Designing a minibinder against a Chitinophaga HEPN domain-containing protein

The target is a HEPN domain-containing protein from Chitinophaga, possibly just one domain of it.

Target sequence: MELKNYSTVSNAFYKVVQAEAKIDELITAIKTTSLPASEKYAYQAFCYAMMAKEASGMLQKGKYIQQYGEFIGKSIVINNDCYEARLMRFIVEKKLSEVNFVSHKQTDIEFLSANVETIQDDCLKHVTLKALSNV

Starting design: NSLSDSMNAEELEKFLPFFREFARRNPKLFEEEEEEEEEEEEEEEEEEEEEIEEFLKSQGQDPRKIRLFLRILRVFS

Co-folded model of the target and the binder:
Amino acid sequence: MELKNYSTVSNAFYKVVQAEAKIDELITAIKTTSLPASEKYAYQAFCYAMMAKEASGMLQKGKYIQQYGEFIGKSIVINNDCYEARLMRFIVEKKLSEVNFVSHKQTDIEFLSANVETIQDDCLKHVTLKALSNV
Amino acid sequence: NSLSDSMNAEELEKFLPFFREFARRNPKLFEEEEEEEEEEEEEEEEEEEEEIEEFLKSQGQDPRKIRLFLRILRVFS
């Protein structure tokens, strides 16, 4: 699929999800790009989830998962309909459902399914369609 | 039926304060991270898991929910 319309941050996110870039690229993109607060918190939450994946100990994993929860919660409080937040929470909770975590996954699927065709960001759209096809 | 072996975000958030208190009580675990980073990681996680489990049991948490919490932490491995 040819990606024509995207931002630096959404492109970095796309590459990280595709395992084509390390999380550091996304972290840097977040720091160097001006974003609305809800979107910024969503991307930061996703980074904490990825840091939990890479952490070497249970204490570090727990710390990063707590930070994920704080930032994804802040994002949703600011804008309950933040597309990035719903997508990133869906990706994280889809993985967590493998170990019987059941929370927001279904409501986020419904939101993403209803909105994916109208968003203008090709990177977010591609990630959304791939994530939904595997559900 | 709420007897299933599942955990939601509300339940997870209730575990995190106990986990944070455990981390505050065991600061020496942070001192060990700088010395060895790669080949001993799995053994260190197993030891940490046992200590966390015993702490959460001592705080009155249900053993089944503790196992779910620990599996959540490990799923990102």
């Amino acid at each position: 699929m040819e990606l024509k319309n995207y931002s630096t941050v959404s492109n970095a996110f796309y590459k990280v999800v595709q395992a084509e870039a390390k999380i550091d690229e996304l972290i840097t993109a977040i720091k160097t790009t001006s974003l609305p607060a809800s979107e910024k918190y969503a991307y930061q939450a996703f980074c904490y989830a990825m840091m939990a994946k890479e952490a070497s100990g249970m204490l570090q994993k727990g710390k990063y998962i707590q930070q994920y929860g704080e930032f994804i919660g802040k994002s949703i409080v600011i804008n309950n309909d933040c597309y990035e937040a719903r997508l990133m929470r869906f990706i994280v909770e889809k993985k967590l459902s493998e170990v019987n975590f059941v929370s927001h996954k279904q409501t986020d699927i419904e939101f993403l399914s209803a909105n994916v065709e109208t968003i203008q960001d090709d990177c977010l759209k591609h990630v959304t369609l791939k994530a939904l096809s595997n559900v | 039926n709420s007897l299933s072996d599942s955990m939601n975000a509300e339940e997870l958030e209730k575990f995190l304060p106990f986990f944070r208190e455990f981390a505050r009580r065991n600061p020496k675990l942070f001192e060990e991270e700088e010395e060895e980073e790669e080949e001993e990681e799995e053994e260190e996680e197993e030891e940490e898991e046992e200590e966390i489990e015993e702490f959460l049991k001592s705080q009155g948490q249900d053993p089944r929910k503790i196992r779910l919490f620990l599996r959540i932490l490990r799923v990102f491995s």

The starting design is a 77-residue minibinder with three helices, the second rich in glutamate, and it has no reliable placement on the target. The structures and binding effects described here, however plausible, are computed predictions rather than measurements. Each design is compared with the parent, the best design up to that point, and every swap is in the binder.

1. A9N/L73D/S77W changes helix 1, helix 3 and the C-terminal residue, none of which has dependable contacts. The predicted consequence for complex formation is a loss. Placement remains uncertain, so the interface offers no explanation, though aspartate is generally a poor substitute for leucine within a helix.

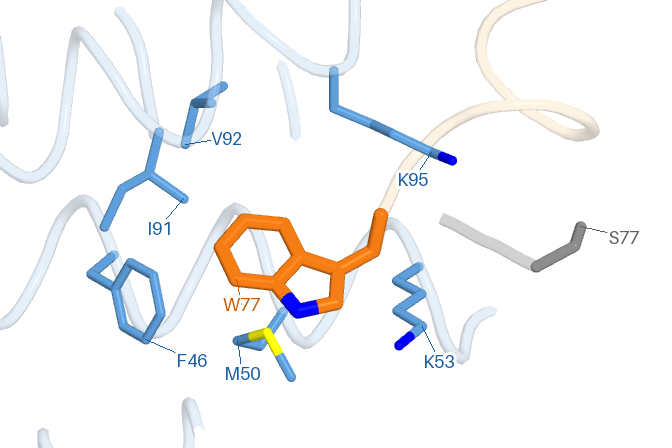
S77W near target F46, M50, K53, I91, V92 and K95, with the old binder laid onto the new pose, the old side chain gray, the new one orange and target residues blue. Only one of the repeated predictions is pictured each time, with dashes for its possible hydrogen bonds; some don't hold up in repeat predictions, and the text doesn't count them.

2. L12G/R20K/E45R alters two positions in helix 1 and one in helix 2, again without known target partners. Predicted binding goes down, and the binder still finds no settled position. Glycine might loosen helix 1, but its effect cannot be separated from the others.

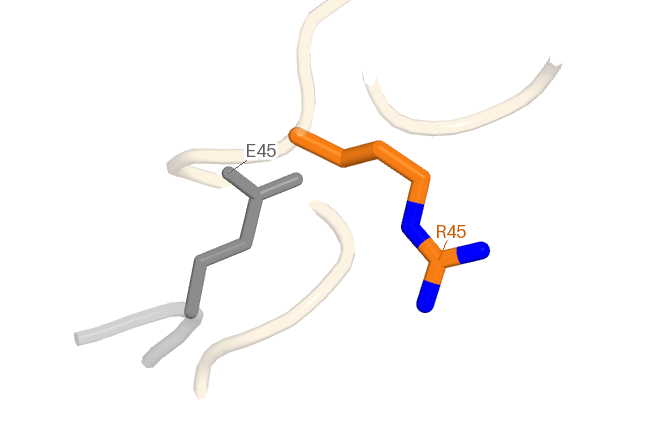
E45R, with the old binder laid onto the new pose and no target residue close enough to draw.

3. M7N/F19L/L68F changes the N-terminal loop, helix 1 and helix 3 of the same unplaced parent. Binding is predicted to be poorer. No trustworthy contacts emerge to say why.

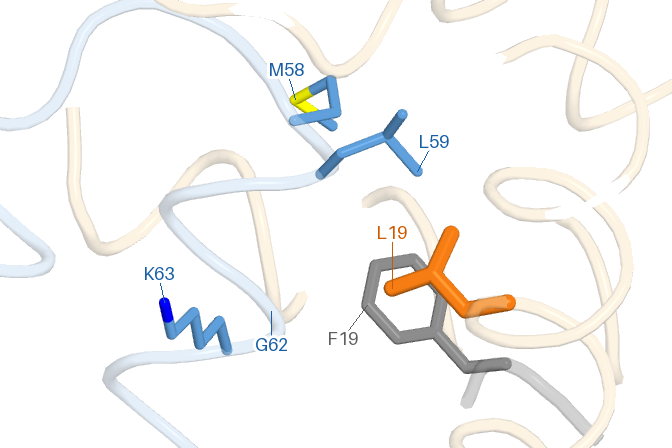
F19L beside target M58, L59, G62 and K63.

4. E45R alone reverses a charge in helix 2, at a residue with no established partner. It is predicted to bind about as well as the parent, with placement still unresolved. This hints that the loss in design 2 involves its other swaps.

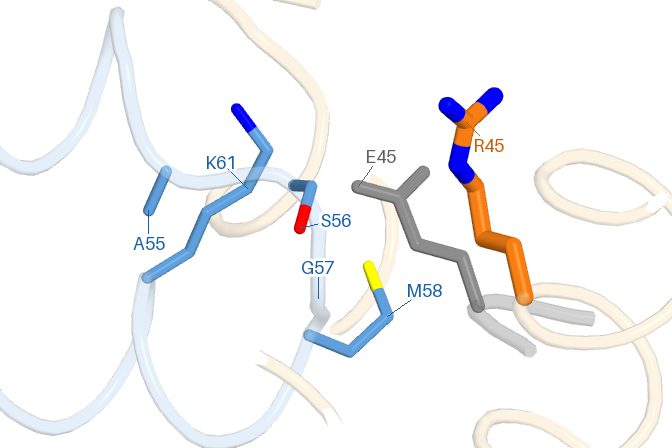
E45R near target A55, S56, G57, M58 and K61.

5. L12F enlarges a helix 1 side chain whose contacts are unknown. The computed binding verdict is steady. Extra hydrophobic bulk here is not enough to settle the binder on the target.

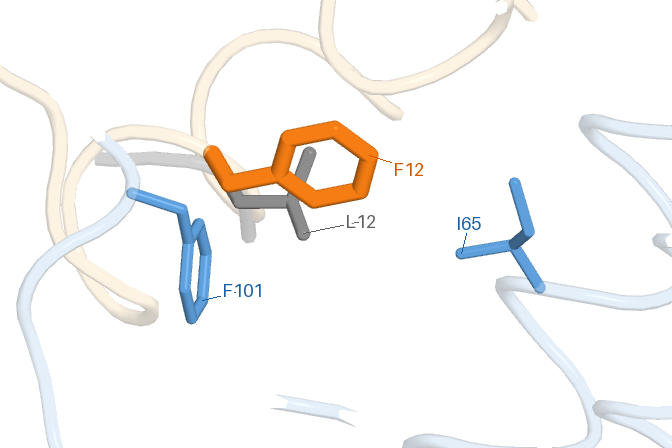
L12F near target I65 and F101.

6. R20L/F76W removes a charge from helix 1 and enlarges an aromatic ring in the C-terminal loop, neither position having reliable contacts. The predicted result is a gain, and this becomes the parent. A defined pose appears, with binder L20 against target K63 and Q66. Binder W76 nestles among target A49, A52, K53, I65, Y68, V92 and L96, hydrogen-bonding to the backbone of target A49 and, through its own backbone, to target K61. Tryptophan plausibly anchors this largely nonpolar pocket, although the two swaps share the credit.

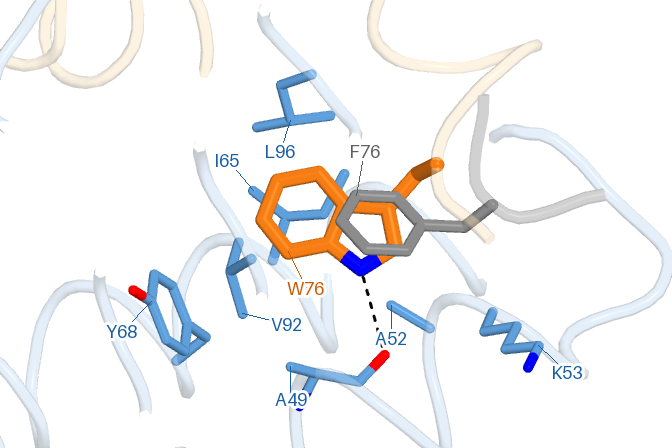
F76W among target A49, A52, K53, I65, Y68, V92 and L96.

7. W76F reverses only the swap in that pocket, where tryptophan reaches target A49 and Y68. Predicted binding goes down. Phenylalanine keeps most neighbors and adds a backbone hydrogen bond with target K53, but loses target Y68 and the bond to A49. Tryptophan's larger ring and its NH donor therefore seem useful in this parent.

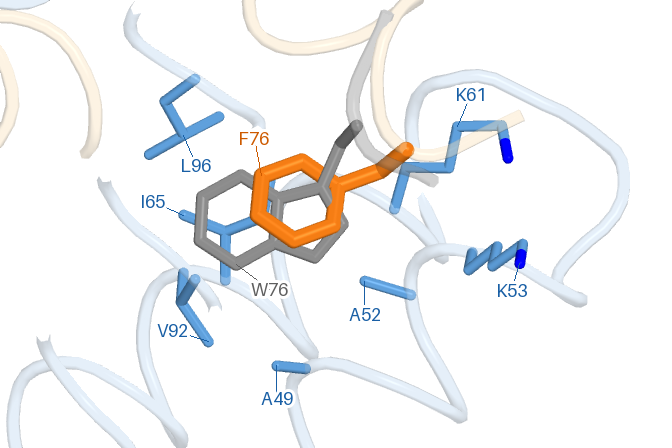
W76F among target A49, A52, K53, K61, I65, V92 and L96.

8. M7L/E41K/F55Y changes a loop residue that pairs backbone to backbone with target N100 and V102, plus two helix 2 residues without lasting target contact. Binding is predicted to be better, and all three swaps carry forward. Binder L7 keeps the pairing, K41 and Y55 stay off the target, and binder D5 and S6 lose their contacts with target N100. These changes do not explain the gain.

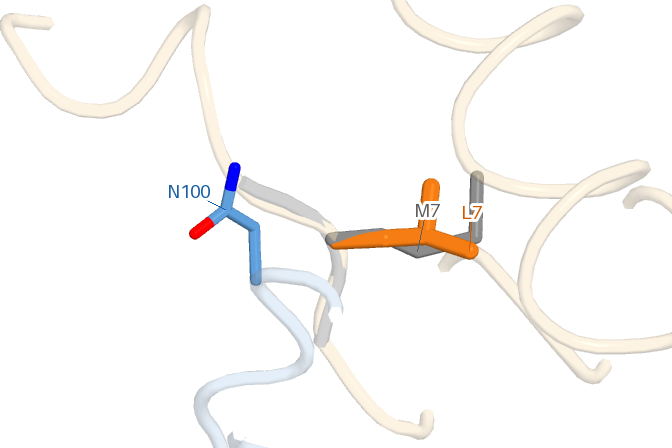
M7L beside target N100.

9. L20F replaces the helix 1 leucine lying against target G62, K63 and Q66. It is predicted to bind better and becomes the parent. The ring keeps those neighbors and reaches target L59, while binder L16 slips off target I65. Covering more nonpolar surface is the likely benefit.

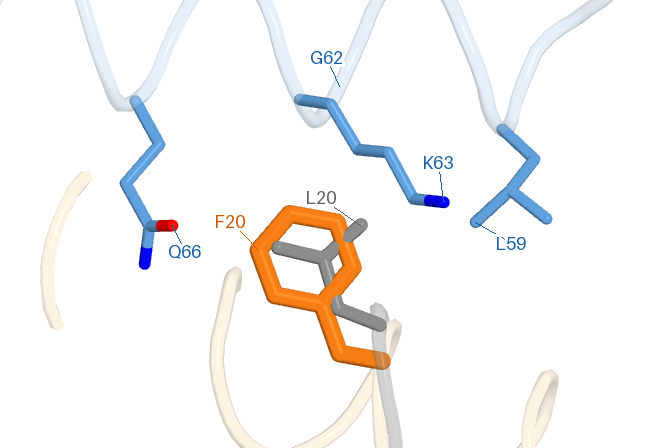
L20F against target L59, G62, K63 and Q66.

10. F20L/Q61F/R71K changes that same ring, a loop glutamine with no persistent target contact, and a helix 3 arginine resting on target V99. The computed verdict is improved binding, and all three are kept. Binder L20 gives up target L59, F61 stays off the target, and K71 still touches target V99. Elsewhere, binder L16 regains target I65, D5 bonds again to target N100, and E32 meets target S56. The binder may be seated slightly differently, but this does not show that leucine alone beats phenylalanine.

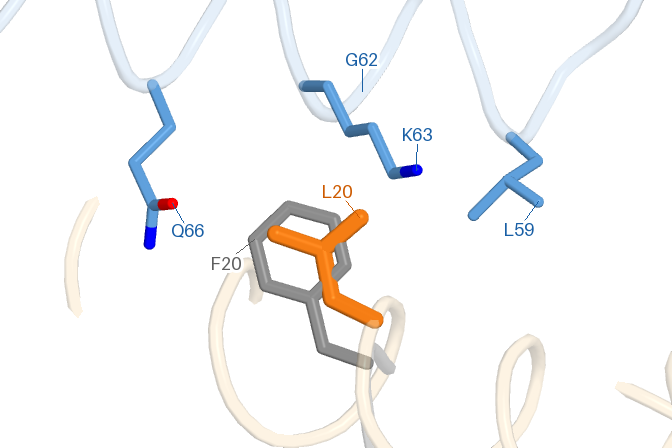
F20L beside target L59, G62, K63 and Q66.

11. L16I/L20H replaces two helix 1 leucines, L16 touching target G62, I65 and Q66, and L20 touching target G62, K63 and Q66. The predicted consequence is a large loss. Binder I16 retains only target Q66, H20 hydrogen-bonds to that same residue while still touching G62 and K63, and binder E32 leaves target S56. Isoleucine's branching near the backbone may spoil the fit, and polar histidine may suit the patch poorly; either or both could be responsible.

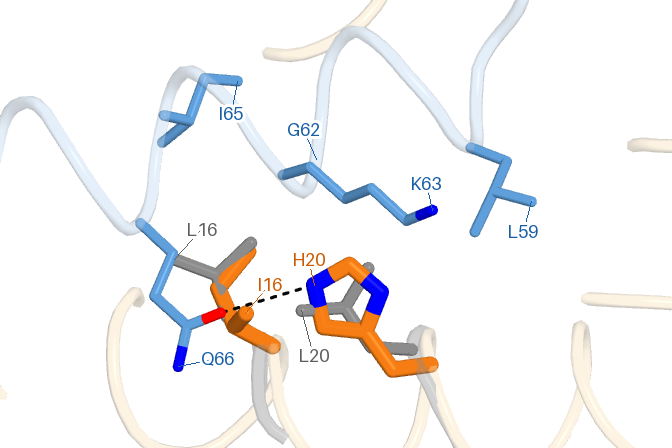
L16I and L20H facing target L59, G62, K63, I65 and Q66.

12. D5S/A9E/W76F changes the pocket tryptophan and two residues whose backbones bond to the target, D5 to target N100 and A9 to target S103. Predicted binding goes down. Binder S5 only grazes target N100, while E9 adds packing and a hydrogen bond with target H104. Binder F76 picks up target K95 but loses A49, I65, Y68 and V92. The poorly filled pocket may outweigh the new bond, though the swaps are not separated.

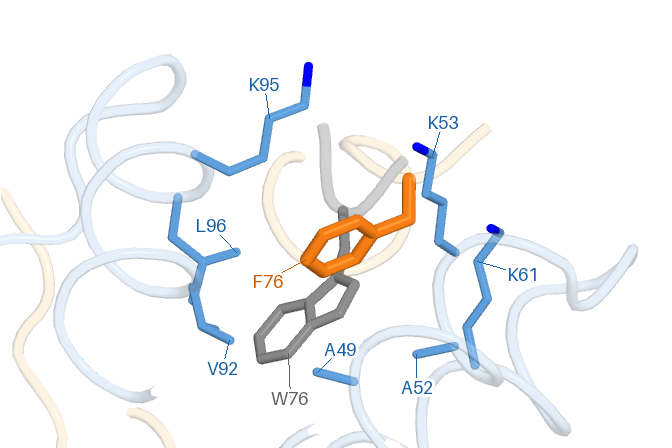
W76F near target A49, A52, K53, K61, V92, K95 and L96.

13. A9M/E48L replaces the helix 1 alanine bonded through its backbone to target S103, and a helix 2 glutamate that only brushes target M58. Binding is predicted to be better, making this the parent. Binder M9 keeps the backbone bond and extends onto target Y68, F101 and H104, while L48 settles against target M58. Binder S77 gains target K53, though D5, S6 and E32 lose contacts. Both new side chains plausibly help by covering hydrophobic surface, but neither is tested alone.

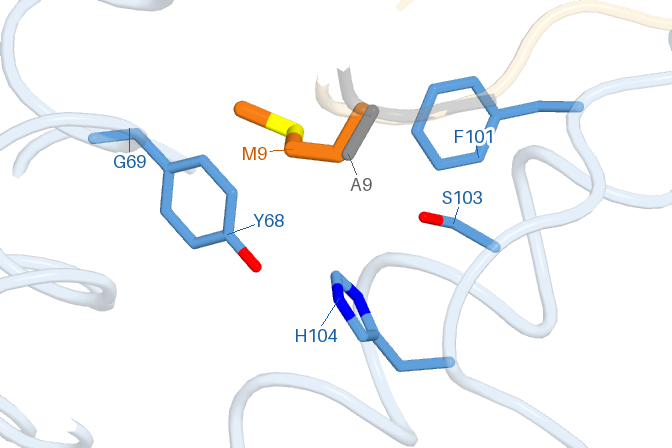
A9M near target Y68, G69, F101, S103 and H104.

14. W76F is made in this newer parent, where tryptophan still fills the pocket and bonds to target A49. It is predicted to bind about the same, so the parent stays. Phenylalanine loses that bond along with target Y68 and V92, and binder S77 leaves target K53. The contacts do not explain the contrast with design 7; perhaps the broader interface now depends less on one anchor.

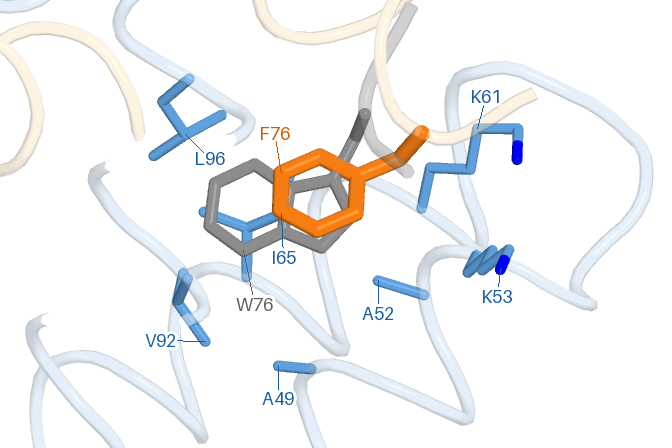
W76F among target A49, A52, K53, K61, I65 and L96.

15. I72L/R74A changes two helix 3 residues, I72 lying on target F101 and R74 skimming target K61. The computed verdict is steady, and neither swap is kept. Binder L72 adds target L96, A74 makes no lasting contact, and binder L7 reaches target F101. The arginine seems dispensable, unless the swaps offset each other.

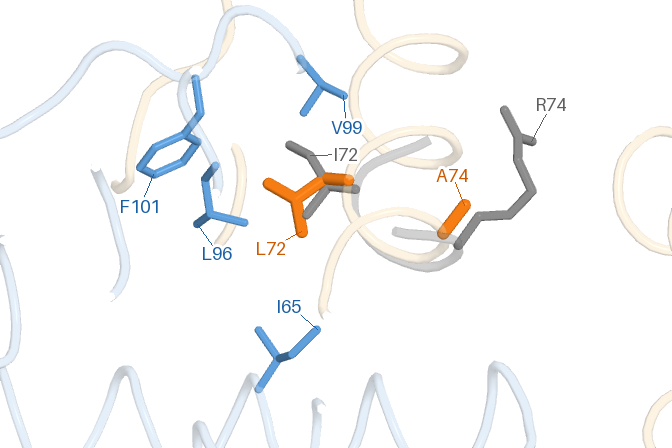
I72L and R74A, with target I65, L96, V99 and F101.

16. I72V shortens the isoleucine resting on target F101. The prediction is no real difference, leaving the parent in place. Valine keeps that contact; binder L7 gains target F101 and V75 gains target L96, while binder L73 loses target M58. Position 72 appears to tolerate several aliphatic shapes.

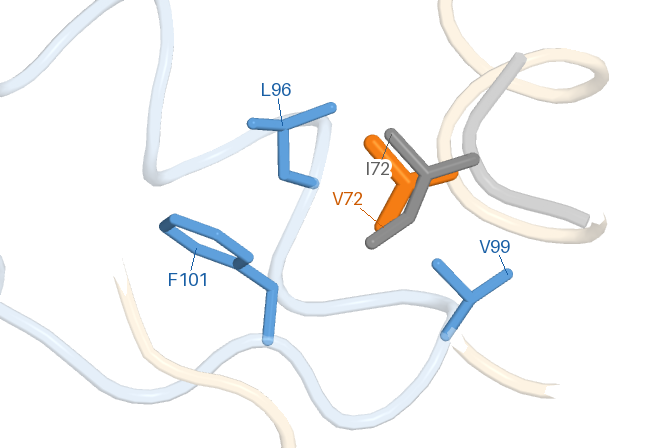
I72V beside target L96, V99 and F101.

17. N8Q/L68P changes a loop asparagine lying on target S103 and a helix 3 leucine that grazes target V99 and N100. Predicted binding goes down. Binder Q8 only skims target F101, V102 and S103, and P68 has no lasting contact, although binder S6, L7 and L12 each gain packing. Proline may disturb helix 3, or glutamine may fit the loop less well.

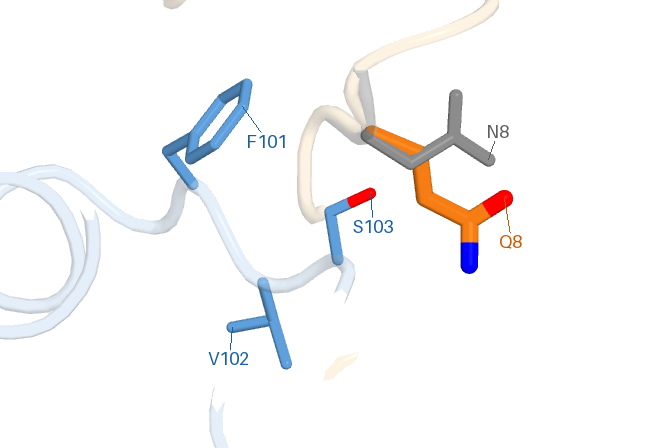
N8Q beside target F101, V102 and S103.

The best design overall is design 13, which has a confidently modelled interface and is predicted to bind far better than the start. It carries M7L/A9M/R20L/E41K/E48L/F55Y/Q61F/R71K/F76W.

Final design: NSLSDSLNMEELEKFLPFFLEFARRNPKLFEEEEEEEEEEKEEEEEELEEEIEEYLKSQGFDPRKIRLFLKILRVWS

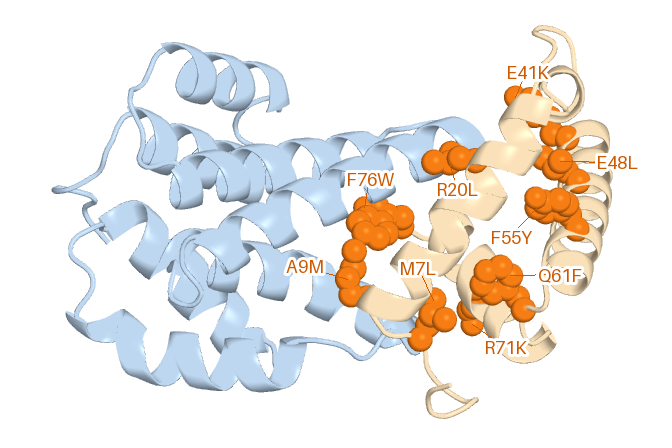
The whole final complex, with the target pale blue, the binder pale orange and side chains that differ from the start as orange spheres.

For this target, the predictions favor a large aromatic residue at binder position 76, in the pocket around target A49, I65, Y68, V92 and L96. Tryptophan is the safer choice, since phenylalanine matches it in only one parent. Along binder helix 1, they favor leucine at 16 and leucine or phenylalanine at 20, against the target helix spanning G62 to Q66. Methionine at binder 9 and leucine at 48, favored as a pair, cover target Y68/F101 and M58 respectively.

The modelled interface also uses backbone pairing from binder L7 to target N100 and V102, an aliphatic residue at binder 72 on target F101, and binder F19, A23, F30, I52 and L73 around target M58 or L59. The combinations to avoid are L16I/L20H above all, then N8Q/L68P and D5S/A9E/W76F. Overall, the predictions favor well-fitted nonpolar side chains on intact helices over extra polar contacts that come with lost packing.